# Reshaping a minibinder against a bacterial monooxygenase

The target is a monooxygenase from Pseudomonadota, or possibly one domain of it: MAQLVSITLQDTNDGRMIADAIRQDNPGVETLSMPGALKLDRAGDLVIRASTVSEKLGREWDPQEIHMTMISMAGNLDEDDDYFALSWNR

The starting design is a 92-residue minibinder: NELGKLSADEALKAVEEILKEIKKDAERGNHLIGPGAIFYLLESLIAEGVSEEEKEEAFERLEEILERDYGEYLVDYEEFERRRRRRRRRRQ

Structure prediction before any mutation:
């Protein structure tokens, strides 16, 4: 049974745009809206692509910037210049 | 969105519910919580008209909850402790 990876973001303009990018690039992701926060869960893995986030924000976005918006995460982290990813089987 | 709309008690309860939801993920392994982001979230939910004393009580309560139940997940525990010590000095 595939475990959920999870990322919880501040419900700010940036957080909402990052969440939109996650939903675009990760079919089957589920969003739980909480006061001031958005929790995104996906079975197996989840990738956040800098290109998709940049498109949503209308500016260049570096994956390292996610730490300014992230409340919490669950999963094995794989960071690169082009993406931020979470998984359990790595 | 609930930003700037809650009493101090309501905001604290909302943050506690978020922490409980996040804690469910910790049972699956690698899990990180940003203490600064949690304090900022609490502050952002509290309505402008709430007194400074009520805000400080809510922040102290959150510090207790984080230390008691979430300390092992905090990314920057030393910064959490510095903020806690600074807050206590100001109240004396």
């Amino acid at each position: 049974m595939a475990q959920l990876v999870s990322i919880t973001l501040q419900d700010t303009n940036d957080g909402r745009m990052i969440a939109d990018a996650i939903r675009q690039d990760n079919p089957g992701v589920e969003t739980l809206s909480m006061p001031g926060a958005l929790k995104l869960d996906r079975a197996g893995d989840l990738v956040i692509r800098a290109s998709t986030v940049s498109e949503k924000l209308g500016r260049e976005w570096d994956p390292q910037e996610i730490h300014m918006t992230m409340i919490s995460m669950a999963g094995n982290l794989d960071e690169d210049d082009d993406y931020f990813a979470l998984s359990w089987n790595r | 969105n609930e930003l700037g709309k809650l009493s101090a008690d309501e905001a604290l309860k909302a943050v506690e519910e978020i922490l409980k939801e996040i804690k469910k993920d910790a049972e699956r392994g690698n899990h990180l919580i940003g203490p600064g982001a949690i304090f900022y979230l609490l502050e952002s939910l509290i309505a402008e008209g709430v007194s400074e004393e009520e805000k400080e009580e809510a922040f102290e309560r959150l510090e207790e909850i984080l230390e008691r139940d979430y300390g092992e997940y905090l990314v920057d525990y030393e910064e959490f402790e510095r903020r806690r010590r600074r807050r206590r000095r100001r109240r004396q």

The site centers on the target's beta sheet. A short binder strand pairs with it through backbone hydrogen bonds to target I71 and M73. The binder's first helix lies across target S6, M34, P35 and K39, and its second meets target Q10, G36 and I71.

All structures and outcomes here are computed predictions, and real binding may differ. Each trial modifies the current lead, the best design so far.

## 1. R28M

Binder R28, in the first helix, only grazes target Q3 and W88. What happens with an uncharged methionine here?

Result: Predicted binding is about the same, and the starting design remains the current lead. M28 rests against target Q3 and L4, and the backbone of binder L32 gains a hydrogen bond to target S72, without evident benefit.

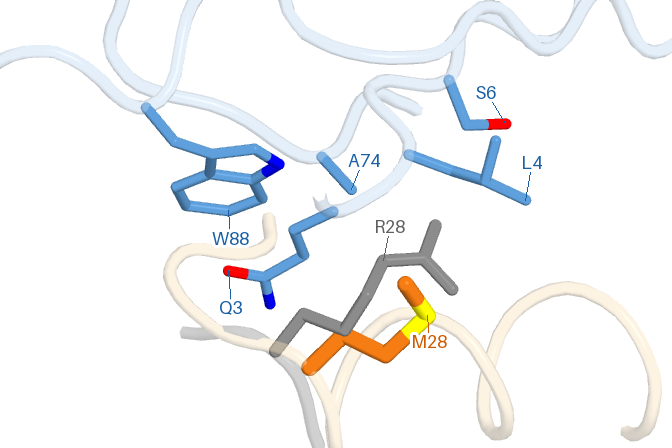
R28M, with the old side chain in gray, the new one in orange, and target Q3, L4 and W88 in blue. These views use one predicted model apiece and draw its polar contacts as dashes; only those that persist from model to model count as bonds in the text.

## 2. G34L

G34, in the binder's strand, makes a backbone hydrogen bond with target I71. How does the design respond to a leucine side chain?

Result: This is a far better predicted binder, and it becomes the current lead. L34 keeps the backbone bond and packs against target M70. In the binder's fourth helix, F80 now meets M70 too, and R84 hydrogen-bonds to the backbone of target P63. Binder L32 also gains a backbone bond to target S72.

Leucine probably steadies the strand better than flexible glycine while filling a hydrophobic space, which may help the fourth helix settle.

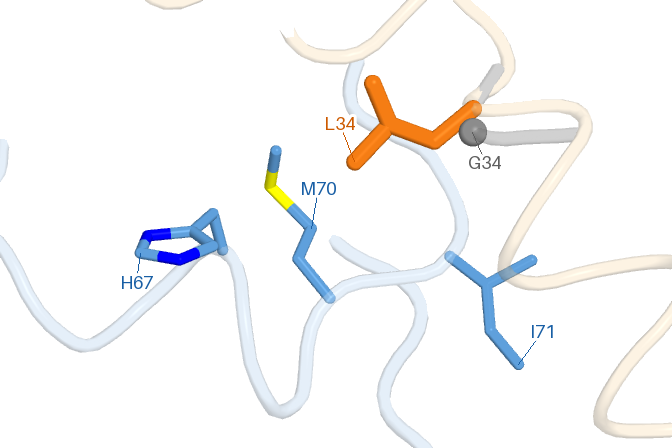
G34L beside target H67, M70 and I71.

## 3. L32I

Binder L32 lies against target M73, and its backbone bonds to target S72 and M73. Does it matter where the side chain branches?

Result: The variant is a comparable predicted binder, so leucine stays. I32 preserves those contacts, and binder N30 adds a hydrogen bond to the backbone of target G75. Either hydrophobic shape seems to suit M73.

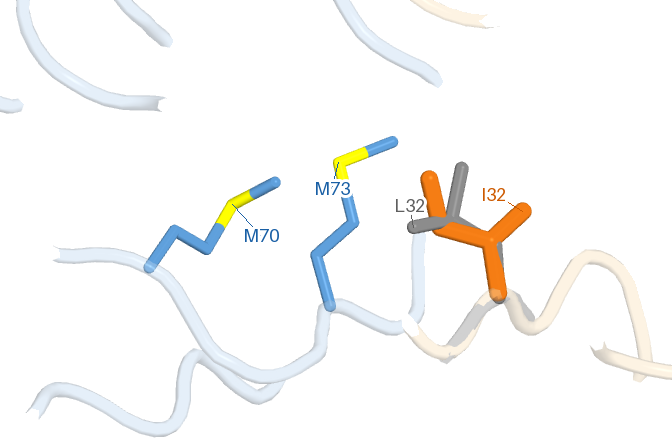
L32I with target M70 and M73.

## 4. I18V

From the first helix, binder I18 touches target M34 and A37. What does trimming it by one carbon do?

Result: Little changes in predicted binding, and the current lead stands. V18 reaches the same residues, suggesting that the extra carbon is dispensable on this nonpolar patch.

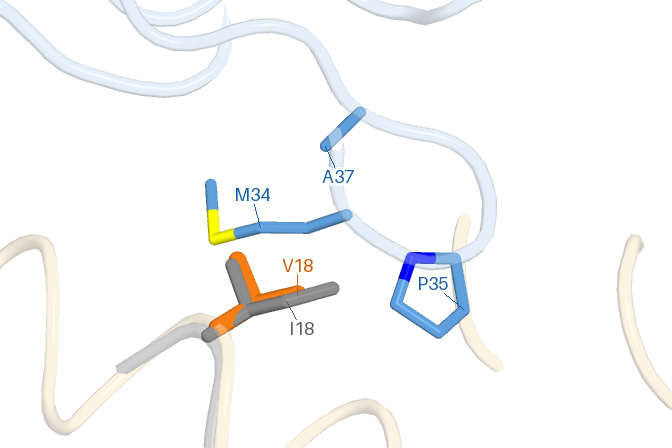
I18V near target M34, P35 and A37.

## 5. E27D

Binder E27, also in the first helix, has no lasting contact with the target. Does a shorter acid make a difference?

Result: It is neither a better nor a poorer predicted binder, and E27 is kept. D27 stays clear of the target as well. Elsewhere, binder R87 picks up a hydrogen bond to the backbone of target L77.

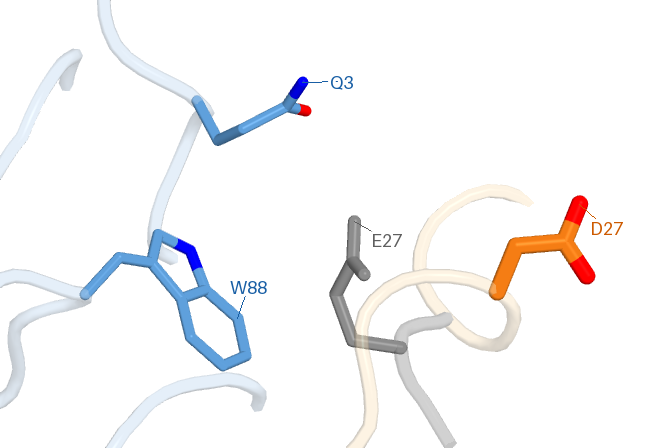
E27D with target Q3 and W88.

## 6. R88N

In the binder's tail, R88 leans on target D80 and forms a salt bridge with target D81. What follows when neutral asparagine takes its place?

Result: The two designs are about level as predicted binders, and arginine is retained. N88 merely brushes target Q64 and E79. The lost salt bridge apparently contributes little, as is common for charge pairs exposed to water.

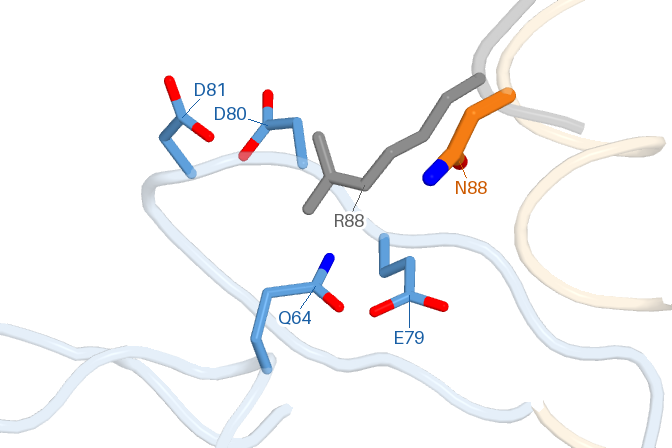
R88N with target Q64, E79, D80 and D81.

## 7. L34Y + R88A

Binder L34 contacts target M70 and pairs with the backbone of target I71, while binder R88 engages target D80 and D81. How do tyrosine and alanine fare in their places?

Result: The pair gives a poorer predicted binder and is dropped. Y34 keeps leucine's contacts, packs against target H67 and I71, and hydrogen-bonds to H67. A88 makes no stable contact. Binder Y77, F80 and R84 lose their respective contacts with target H67, M70 and P63.

The larger ring may crowd out the fourth helix. The tolerance of R88N points toward tyrosine as the cause, but this trial does not isolate it.

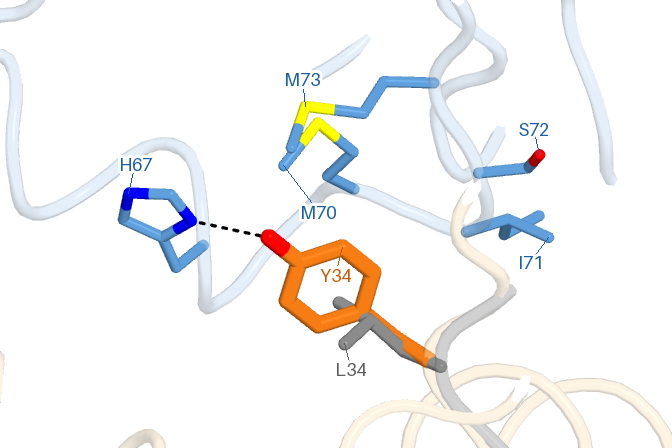
L34Y among target H67, M70 and I71.

## 8. L32R

Binder L32 covers target M73, with backbone bonds to that residue and target S72. What is the effect of a long, charged side chain?

Result: Arginine makes this a poorer predicted binder, so leucine remains. R32 still pairs with and touches M73, but the bond to S72 disappears, and binder I22 shifts from target S72 to K39. A charge beside a nonpolar methionine is plausibly costly, which fits the tolerance of isoleucine.

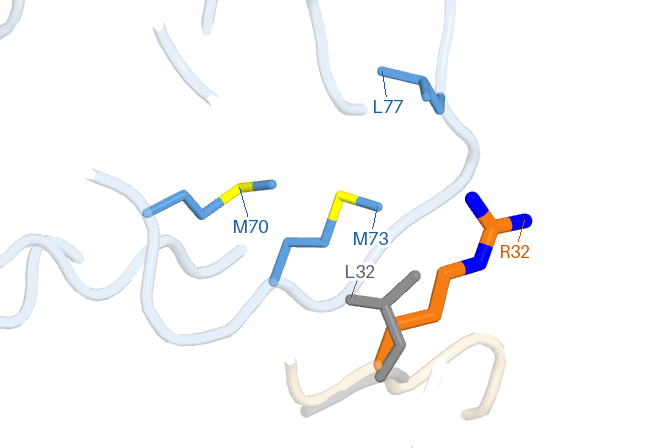
L32R near target M70, M73 and L77.

## 9. E27N

Binder E27 sits free of the target. Does removing its charge matter?

Result: Predicted binding is essentially unchanged, as is the current lead. N27 reaches target W88, but this position still looks peripheral.

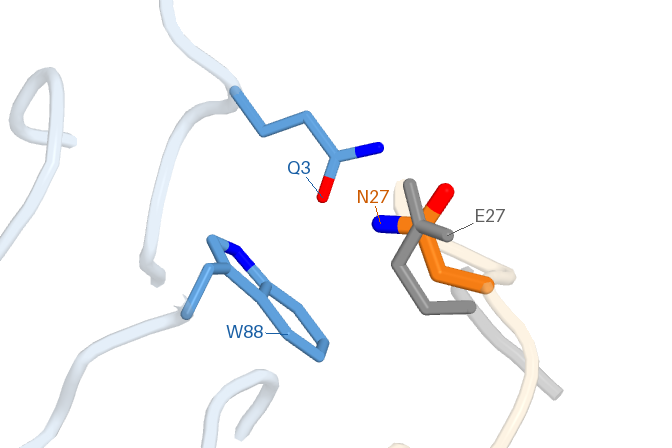
E27N beside target Q3 and W88.

## 10. I22R

Binder I22 points from the first helix onto target T8 and S72. How does arginine behave against these polar residues?

Result: The design is a far poorer predicted binder and is set aside. R22 hydrogen-bonds to target S6 and S72, but brings its positive charge close to target K39. Binder L32 also loses its backbone bond to S72. Repulsion and the cost of burying a bulky, charged group probably outweigh the new bonds.

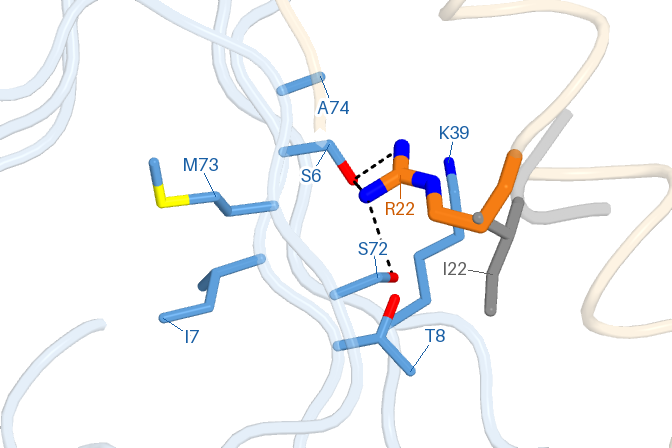
I22R with target S6, T8, K39 and S72.

## 11. L6Y + H31F

Binder L6, in a loop, makes no persistent target contact, while H31, in the binder's strand, rests on target A74. What do tyrosine and phenylalanine do here?

Result: Together they yield a better predicted binder, and both join G34L in the current lead. Y6 skims target P35, and F31 lightly touches target S72, M73 and A74. Binder R91 gains contact with target D80, while binder L32 gives up its backbone bond to S72.

These light contacts do not explain the gain, and neither replacement can be credited alone.

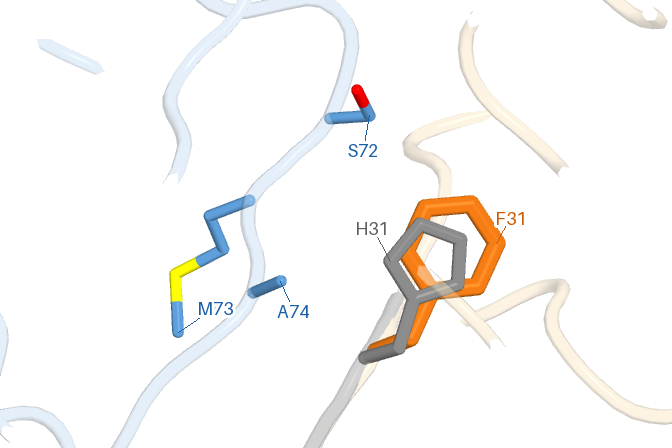
H31F alongside target S72, M73 and A74.

## 12. I33F + L34V

In the binder's strand, I33 grazes target I71 and S72, and L34 meets target M70 while bonding to the I71 backbone. What if the first grows and the second shrinks?

Result: A far poorer predicted binder emerges, and neither replacement is kept. F33 lies against target S72, and V34 touches target M70 and I71 with the backbone bond intact. However, binder I18, Y77 and F80 separate from target P35, H67 and M70, respectively. Reshaping the strand seems to disturb how the helices sit.

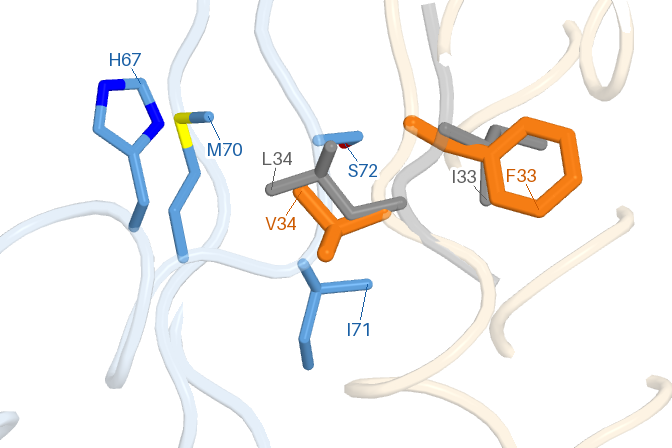
I33F + L34V with target H67, M70, I71 and S72.

## 13. I22T + L32Y

In the current lead, binder I22 contacts target T8 and K39, and binder L32 pairs with and covers target M73. How do threonine and tyrosine compare?

Result: This combination is a far poorer predicted binder, leaving the current lead in place. T22 retains only T8, while Y32 keeps the M73 contacts. Binder I18 and L45 lose target P35, and binder F80 moves from target H67 to L77 and F84. Reduced hydrophobic packing at 22, extra bulk at 32, or both could be responsible.

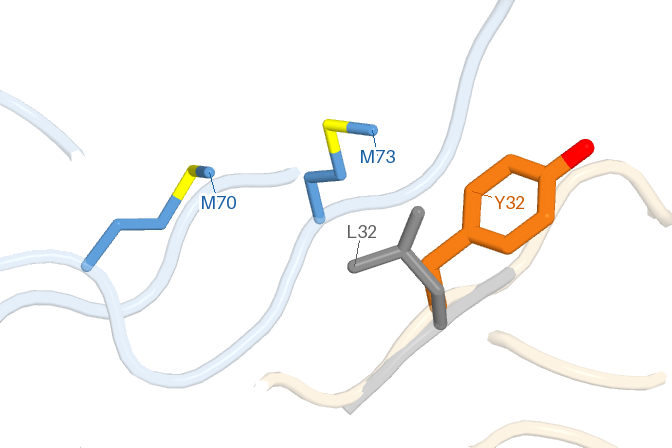
L32Y next to target M70 and M73.

## 14. I46M

Binder I46 occupies a loop and has no regular partner on the target. Does a more flexible side chain alter anything?

Result: The variant is a similar predicted binder and is not adopted. M46 does not engage the target either, which is the likely reason.

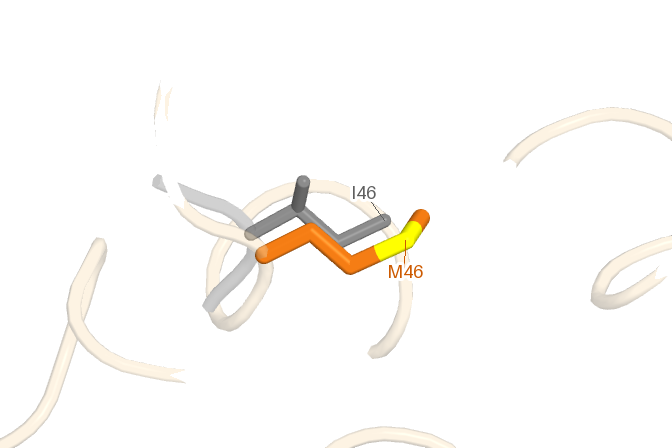
I46M, with no target residue near enough to show.

## 15. L34V

Binder L34 sits against target M70 and bonds to the backbone of target I71. What does valine do without I33F?

Result: On its own it makes a poorer predicted binder, so L34 stays. V34 keeps those contacts and adds packing against I71, but binder R84 loses its bond to target P63, and binder R88 its salt bridge to target E79.

Valine may be too short to support the fourth helix as leucine does. The larger setback in trial 12 suggests that I33F adds a cost, at least alongside valine.

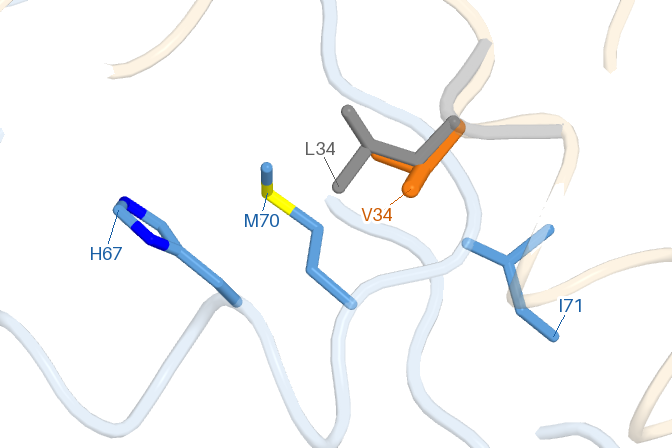
L34V beside target H67, M70 and I71.

## 16. I22Q + R28Y

Binder I22 touches target T8 and K39. Binder R28 now hydrogen-bonds to target S6 and the L4 backbone and rests on target W88, though it lies near the like charge of K39. What comes of replacing both?

Result: The outcome is a far poorer predicted binder, and the pair is discarded. Q22 trades T8 and K39 for packing and a hydrogen bond with target S72. Y28 finds no stable partner, and binder I18 loses target P35. A polar residue at 22 may again be costly, but the loss of R28's contacts could also contribute.

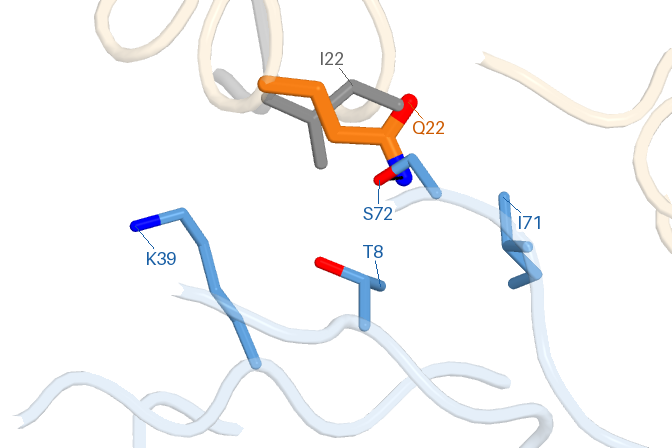
I22Q with target T8, K39, I71 and S72.

## 17. E2R

Near the binder's N-terminus, loop residue E2 touches target P35. Does reversing its charge matter?

Result: Predicted binding holds about steady, and E2 is kept. R2 has no sustained target contact, and binder R91 loses its packing and salt bridge with target D80. These contacts at the chain ends appear expendable.

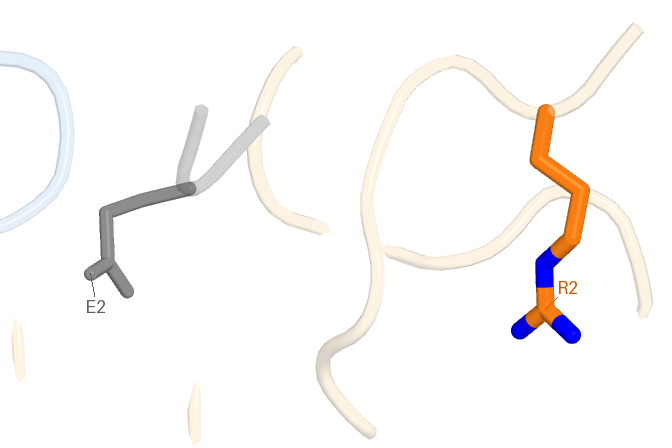
E2R, with the old binder overlaid on the new pose and no target residue close enough to draw.

## What the predictions favor

The best design carries L6Y + H31F + G34L. It is a far better predicted binder than the start, with a confidently modelled interface.

Its sequence is: NELGKYSADEALKAVEEILKEIKKDAERGNFLILPGAIFYLLESLIAEGVSEEEKEEAFERLEEILERDYGEYLVDYEEFERRRRRRRRRRQ

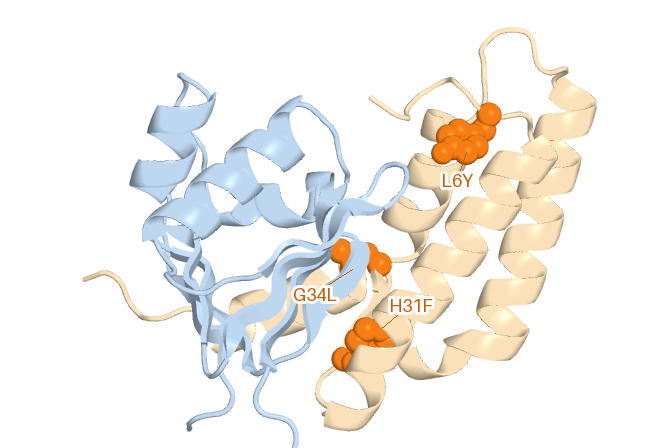
The final complex, with the target in pale blue, the binder in pale orange, and side chains changed from the start as orange spheres.

The predictions favor a binder strand whose positions 32 and 34 pair with the backbone of target M73 and I71, with medium-sized aliphatic side chains covering target M73 and M70. Leucine at binder 34 gives the clearest gain. Glycine and valine do less well, as does tyrosine when combined with R88A. Binder 32 accepts leucine or isoleucine, while arginine is disfavored. Binder Y6 and F31 help as a pair, for reasons that remain unclear.

In the binder's first helix, the predictions favor isoleucine at 22, over target T8 and K39. Arginine there is best avoided, and threonine and glutamine are suspect, though each appears only with another replacement. Either isoleucine or valine serves at binder 18, against target M34.

Binder Y77, F80 and R84 extend the interface across target H67, M70 and P63, and several poorer predicted binders lose contacts there. Single replacements at binder 2, 27, 46 and 88 matter little. Overall, the predictions favor a snug nonpolar fit around the paired strand over new hydrogen bonds that come at its expense.